# Mutations at a minibinder interface with SdhE

The target was the FAD assembly factor SdhE from Methylococcaceae, possibly a single domain of the protein. The site was a largely helical surface where residues near the N-terminus meet the C-terminal stretch. The binder, an 85-residue minibinder, faced it mainly with helix 3.

Target sequence: MSKTDKQLRWRCRRGSREMELMLMGYLEHGYQHAPAAVQTAFRRLLELPEDQLQRCLLGQQSGIDAELAALVQQIRTAFSAGA

Starting binder sequence: SRARRIAREFDRFYSPSSLRSRRDRILLRRRFDFALRSLERAENGPGSAEERAIYARLFRLHLREMQREFPGDPEVQRFAAEALA

Predicted structure:
């Protein structure tokens, strides 16, 4: 496991367990196969303040640019479809 | 409701006092509270169908996390398995 992969997993461990589960799920099942631009957007997403990230993933309000918004919707859609 | 039934089932075994450490009781209660809130939001929350489906999956994941945190606790294992069924 590369140093970068360890850092990303560490960053997914946010203060909210709900967000950690959603972010880790994407990291494990989508991130590796995503285009580089989407991988960069995921790293940007992990830099958001906790309250903003929670609103994006679990609420309706975003306050984020279109690239991050598309990624958030992809994460939400994939998570809602999971068993 | 399912949430009420699951809460009653949890309380049936959680209330007994001395078999678990204070740390384990606090952790178990916390994990259950996360699971129950997720189930309530999935079934009765104000969100869209997508948001409710997110919380339904979170409910299942919280129960699996409970199983991983208490692997040698047969009451926890039985409770979580029945709630997941």
């Amino acid at each position: 496991m590369s140093k970068t992969d360890k850092q990303l997993r560490w960053r997914c461990r946010r203060g909210s367990r709900e967000m950690e589960l959603m972010l880790m799920g994407y990291l494990e099942h989508g991130y590796q196969h995503a285009p580089a631009a989407v991988q960069t957007a995921f790293r940007r997403l992990l830099e958001l303040p906790e309250d903003q990230l929670q609103r994006c993933l679990l609420g309706q309000q975003s306050g984020i640019d279109a690239e991050l918004a598309a990624l958030v919707q992809q994460i939400r859609t994939a998570f809602s479809a999971g068993a | 409701s399912r949430a009420r039934r699951i809460a009653r089932e949890f309380d049936r075994f959680y209330s007994p006092s001395s078999l678990r450490s204070r740390r384990d009781r606090i952790l178990l209660r916390r994990r259950f509270d996360f699971a129950l809130r997720s189930l309530e939001r999935a079934e009765n929350g104000p969100g869209s169908a997508e948001e409710r489906a997110i919380y339904a999956r979170l409910f299942r994941l919280h129960l699996r996390e409970m199983q991983r945190e208490f692997p040698g606790d047969p009451e926890v294992q039985r409770f979580a398995a029945e709630a997941l069924a």

All structures and binding changes described here were computational predictions, not observations. Every mutation was made in the binder, and each trial was compared with the working design, the most favorable one up to that point.

## The middle of helix 3

In trial 1, with alanine 53 changed to glycine, recognition of the target was predicted to continue essentially unaltered. Ala53 had rested against target Ser80, which glycine only grazed, while binder Arg57 gained contact with target Ala83. The methyl group appeared to contribute little, and the mutation was not kept.

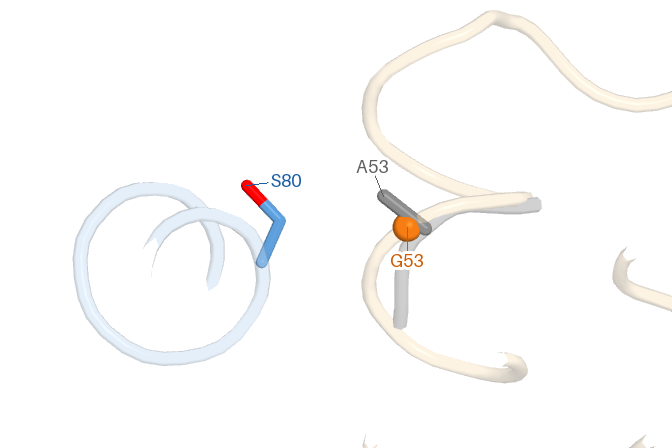
Alanine 53 to glycine beside target Ser80, with the old side chain gray, the new one orange and target residues blue. Here and below, any dashes link polar atoms that lie close in one sampled model; the discussion ignores those that don't recur across predictions.

For the trial 2 variant, isoleucine 54 to methionine with tyrosine 55 to methionine, predicted affinity fell. Ile54 had nestled among target Met22, Arg76, Phe79 and Ser80, whereas Tyr55 only brushed target Leu58. The variant could not be placed reliably and was dropped. Flexible methionine may have fitted less well than branched isoleucine, but neither mutation was tested alone.

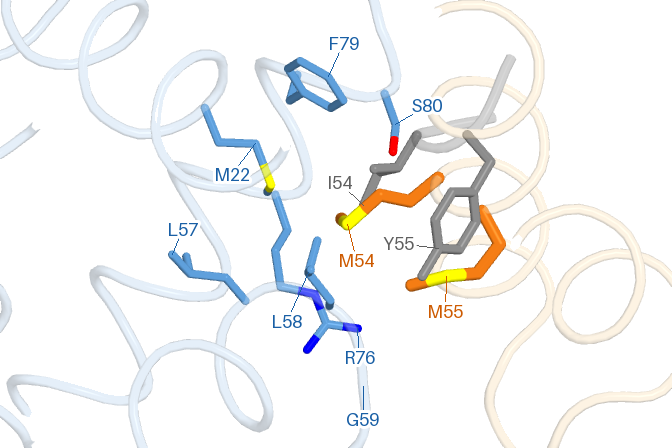
Isoleucine 54 to methionine and tyrosine 55 to methionine, with target Met22, Leu58, Arg76 and Phe79.

Trial 3, arginine 57 to threonine, was predicted to be affinity-reducing and was rejected. Arg57 had hydrogen-bonded to the backbone of target Phe79 and lain against Phe79 and Gly82. No dependable complex emerged with threonine, which was perhaps too short to reach that backbone.

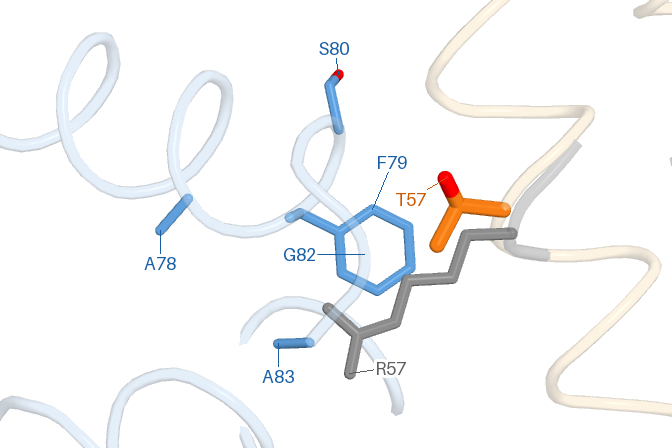
Arginine 57 to threonine, with target Phe79 and Gly82.

With leucine 58 to glutamine and leucine 61 to lysine in trial 4, the binder was expected to hold the target more loosely. Both leucines had covered target Leu21 and Phe79, and Leu58 also met target Glu18. The variant's position was uncertain, and it was discarded. Polar and charged groups plausibly suited this hydrophobic patch poorly.

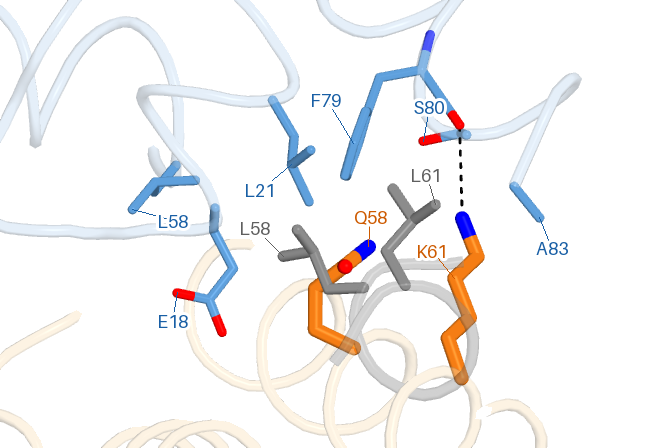
Leucine 58 to glutamine and leucine 61 to lysine, with target Glu18, Leu21 and Phe79.

When trial 5 introduced leucine 58 to tyrosine and arginine 60 to valine, modelled recognition deteriorated. Arg60 had only skimmed target Ala83, so suspicion fell on the bulky tyrosine in the central position of Leu58. With two mutations and no trustworthy complex, this remained an inference. The starting design stayed in place.

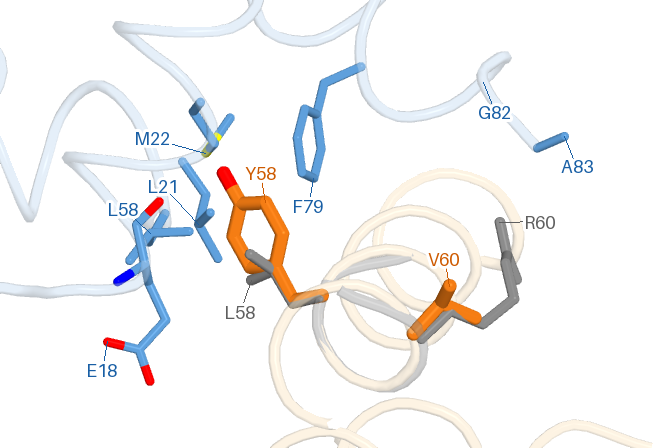
Leucine 58 to tyrosine and arginine 60 to valine, superposed on the earlier design's pose, with target Glu18, Leu21, Phe79 and Ala83.

## The charged edges and the target's C-terminus

For glutamate 65 to aspartate in trial 6, predicted affinity rose sharply, and the variant became the working design. Glu65 had both leaned against target Arg17 and formed a salt bridge with it. Aspartate kept just the salt bridge, while binder His62 gained a hydrogen bond and close contact with target Glu18. The shorter acid may have let this end of the helix settle more snugly.

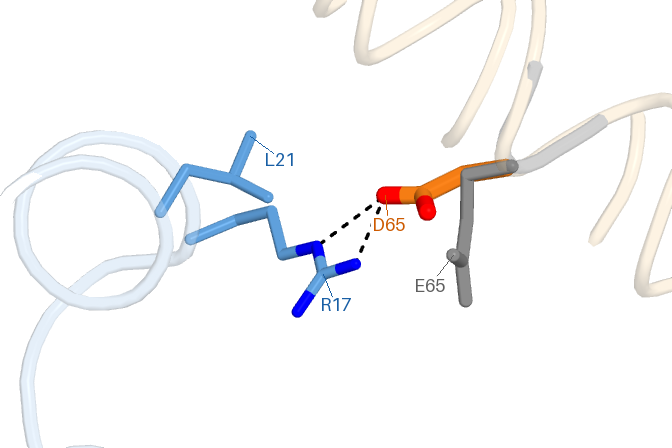
Glutamate 65 to aspartate, with target Arg17 and Leu21.

Trial 7, phenylalanine 34 to asparagine with arginine 57 to phenylalanine, was computed to be strongly affinity-reducing and was not retained. Phe34, on helix 2, had scarcely reached target Glu18. The variant had no reliable placement. A phenyl ring at 57 could not donate arginine's hydrogen bond to the target Phe79 backbone, a possible cause, although the change at 34 may also have mattered.

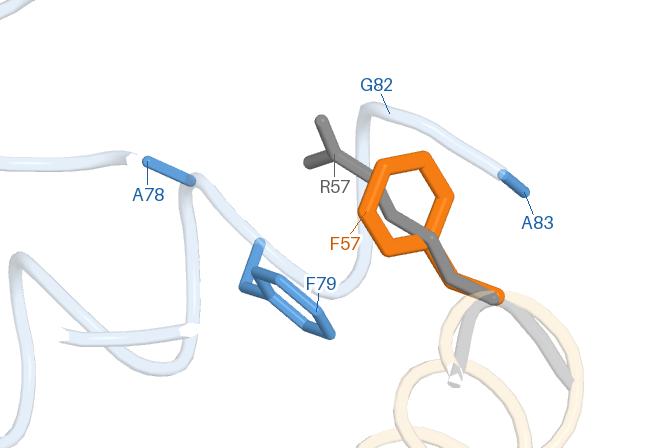
Arginine 57 to phenylalanine, superposed on the earlier design's pose, with target Phe79 and Gly82.

Carrying phenylalanine 34 to arginine and glutamate 51 to aspartate, the trial 8 binder was predicted to bind more tightly, and both mutations were adopted. Arg34 formed a salt bridge with target Glu18. Glu51, paired with target Arg76 at the start, had only marginal contacts in the working design, and aspartate restored that bridge. Either charge pair, or both, could have produced the gain.

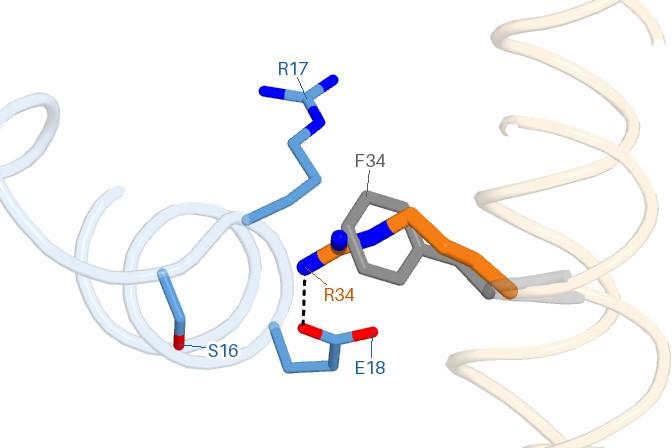
Phenylalanine 34 to arginine, with target Arg17 and Glu18.

With arginine 57 to histidine in trial 9, recognition was expected to remain about the same. Histidine preserved the hydrogen bond to the target Phe79 backbone and the contacts with Phe79 and Gly82, and added Ala83. This suggested that a well-placed donor mattered more than arginine's charge. The working design was unchanged.

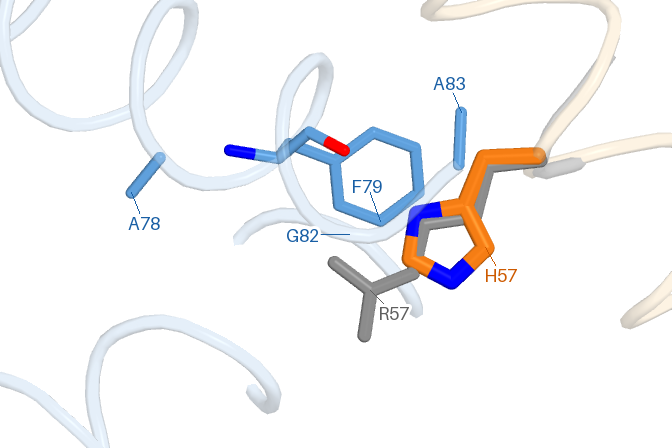
Arginine 57 to histidine, with target Phe79, Gly82 and Ala83.

For the trial 10 variant, arginine 57 to histidine with histidine 62 to phenylalanine, computed affinity rose, and both mutations were carried forward. His57 behaved as before. Phe62 gave up the hydrogen bond to target Glu18 but lay against target Arg17, Glu18 and now Leu21. Binder Arg34 exchanged its Glu18 salt bridge for contact with Arg17. Since His57 alone had been neutral, the gain probably came from Phe62 extending the hydrophobic core.

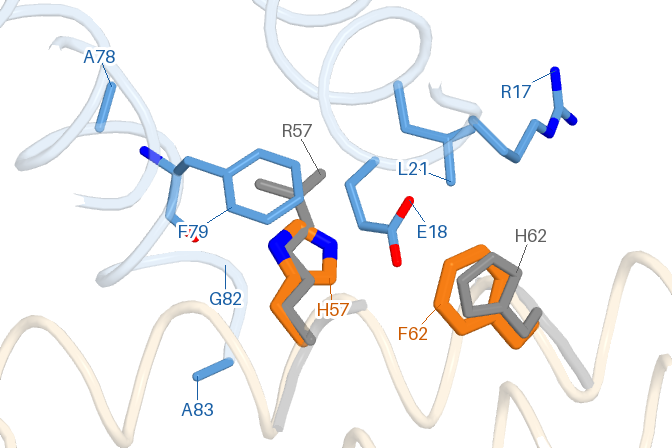
Arginine 57 to histidine and histidine 62 to phenylalanine, with target Arg17, Glu18, Leu21 and Phe79.

## The hydrophobic patch and the Arg17 side

Trial 11, arginine 34 to lysine with isoleucine 54 to valine, was modelled as affinity-reducing and was set aside. Lys34 bridged to target Glu18 instead of touching Arg17. Val54 still met target Met22, Arg76 and Phe79, but traded packing against Ser80 for a backbone hydrogen bond. Binder Ala53 lost target Ser80, His57 lost its hydrogen bond, and binder Leu58 lost target Leu21. The smaller valine may have unsettled the helix, though its effect was not isolated.

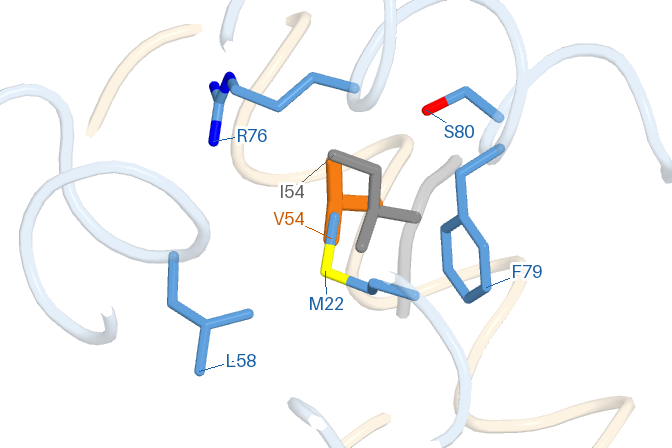
Isoleucine 54 to valine, with target Met22, Arg76, Phe79 and Ser80.

Given histidine 57 to arginine and phenylalanine 62 to arginine in trial 12, the binder was predicted to bind far more loosely, so neither was kept. Arg57 matched histidine's contacts. Arg62 formed a salt bridge with target Glu18 but lost Leu21, and binder Arg34 left target Arg17. Binder Arg60 gained a hydrogen bond to the target Ala83 backbone. As the two residues at 57 had seemed interchangeable, the likelier cause was replacing an aromatic ring with a positive charge beside Arg17.

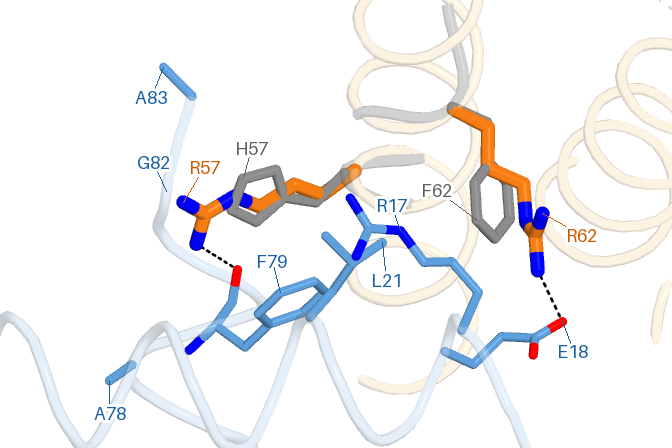
Histidine 57 to arginine and phenylalanine 62 to arginine, with target Arg17, Glu18, Leu21 and Phe79.

When aspartate 65 was changed to tryptophan in trial 13, predicted recognition deteriorated greatly, and aspartate was retained. The salt bridge with target Arg17 vanished, and tryptophan found no stable partner. Binder Phe62 lost target Arg17 and Glu18, Arg34 switched from Arg17 to Glu18, and binder Arg31 came near the like-charged Arg17. The acid appeared to anchor this whole edge.

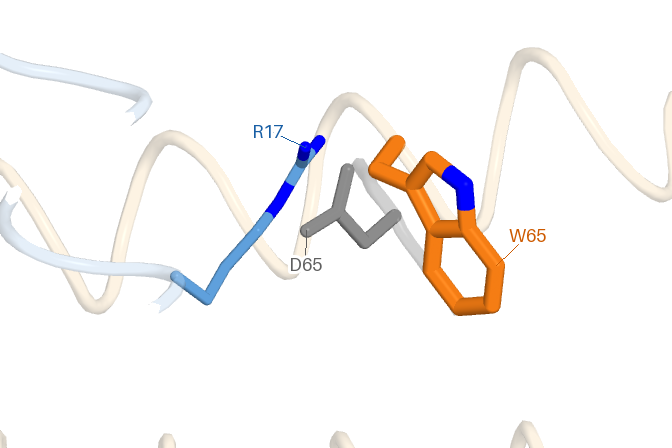
Aspartate 65 to tryptophan, with target Arg17.

## The surroundings of target Arg76

For glutamate 50 to leucine with glutamine 67 to leucine in trial 14, predicted affinity fell steeply, and the pair was rejected. Glu50 had hydrogen-bonded to target Gln73 and Thr77 and formed a salt bridge with Arg76. Leucine merely rested against Arg76. Binder Ala53 and His57 also lost contacts, including the His57 hydrogen bond, while Arg34 gained target Glu18. Position 67 had no steady target contact in either form, which implicated the lost polar network.

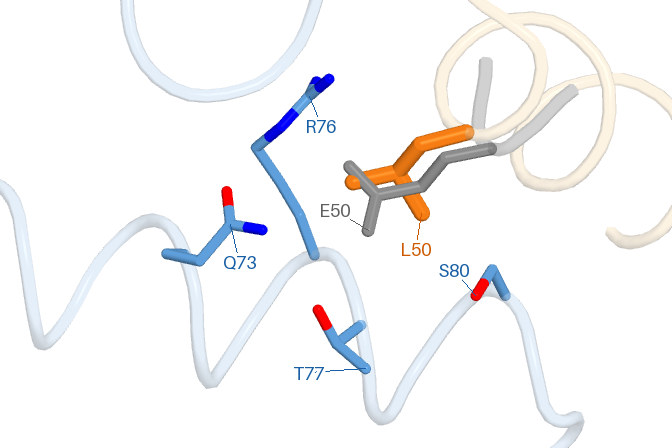
Glutamate 50 to leucine, with target Gln73, Arg76 and Thr77.

Trial 15, glutamate 50 to glutamine, was computed to be roughly affinity-neutral and was not adopted. Glutamine lost the salt bridge and the bond to target Gln73, but hydrogen-bonded to target Arg76 and Thr77. Hydrogen bonding thus seemed sufficient here without a negative charge.

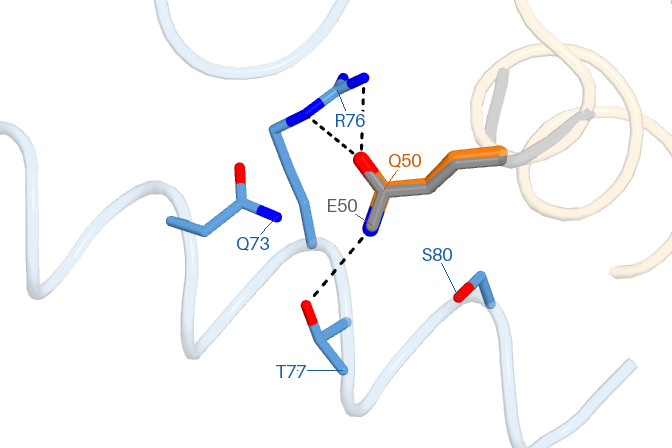
Glutamate 50 to glutamine, with target Gln73, Arg76 and Thr77.

With arginine 34 to proline and glutamate 50 to arginine in trial 16, the binder was expected to bind much more loosely, and the working design stood. Pro34 lost target Arg17 and only brushed Glu18. Arg50 touched target Arg76 but made none of glutamate's polar bonds. Charge repulsion at 50 and distortion of helix 2 by proline were both plausible and could not be separated.

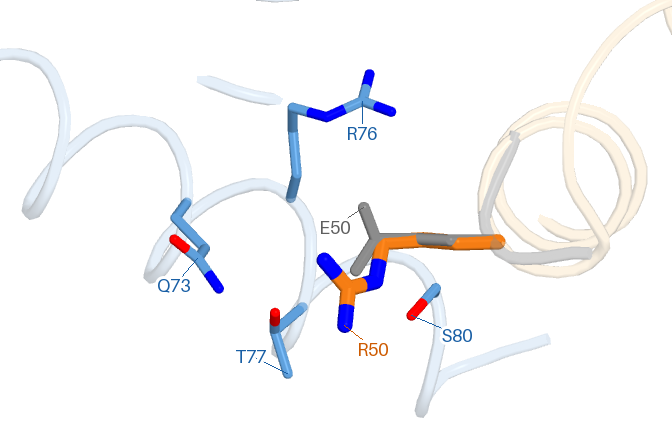
Glutamate 50 to arginine, with target Gln73, Arg76 and Thr77.

When trial 17 combined isoleucine 54 to lysine with tyrosine 55 to phenylalanine, modelled recognition deteriorated severely. No credible complex was obtained, and the variant was dropped. Tyr55 had been peripheral, so the more probable cause was a positive charge among target Met22, Phe79 and Arg76, where isoleucine had fitted.

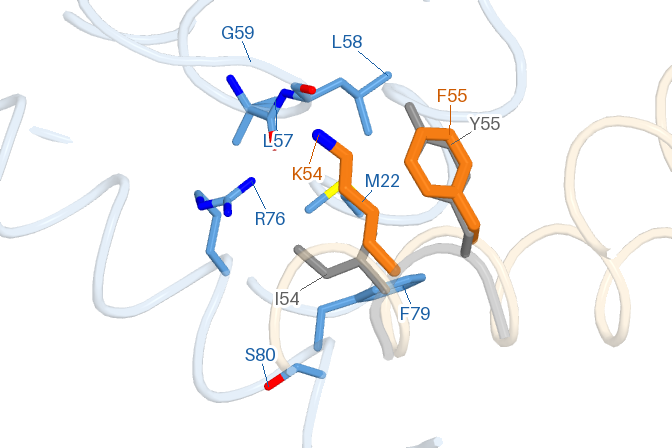
Isoleucine 54 to lysine and tyrosine 55 to phenylalanine, superposed on the earlier design's pose, with target Met22, Arg76 and Phe79.

## The whole interface

The best design overall came from trial 10 and differed from the start at Arg34, Asp51, His57, Phe62 and Asp65. Its predicted binding was far better than that of the starting design, and its interface was modelled with confidence.

Final binder sequence: SRARRIAREFDRFYSPSSLRSRRDRILLRRRFDRALRSLERAENGPGSAEDRAIYAHLFRLFLRDMQREFPGDPEVQRFAAEALA

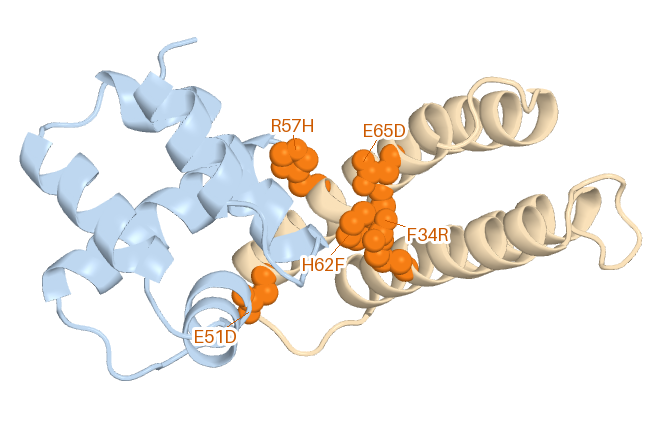
The final complex, with the target pale blue, the binder pale orange and side chains that differ from the start as orange spheres.

The predictions favored a hydrophobic center of binder Ile54, Leu58, Leu61 and Phe62 over target Leu21, Met22 and Phe79. Position 57 was best served by histidine or arginine, each able to hydrogen-bond to the target Phe79 backbone. At one edge, target Arg17 favored a short acid at binder position 65. At the other, target Arg76 and Thr77 favored glutamate or glutamine at 50. Asp51 and Arg34 helped as a pair, although only the Asp51 salt bridge persisted.

The predictions disfavored polar or charged residues in the center, arginine at 62, and loss of the polar bonds at 50, 57 or 65. Variants that reshaped Ile54 or Leu58 also fared worse, though always alongside a second mutation. An added salt bridge to target Glu18 did not make up for lost contacts elsewhere.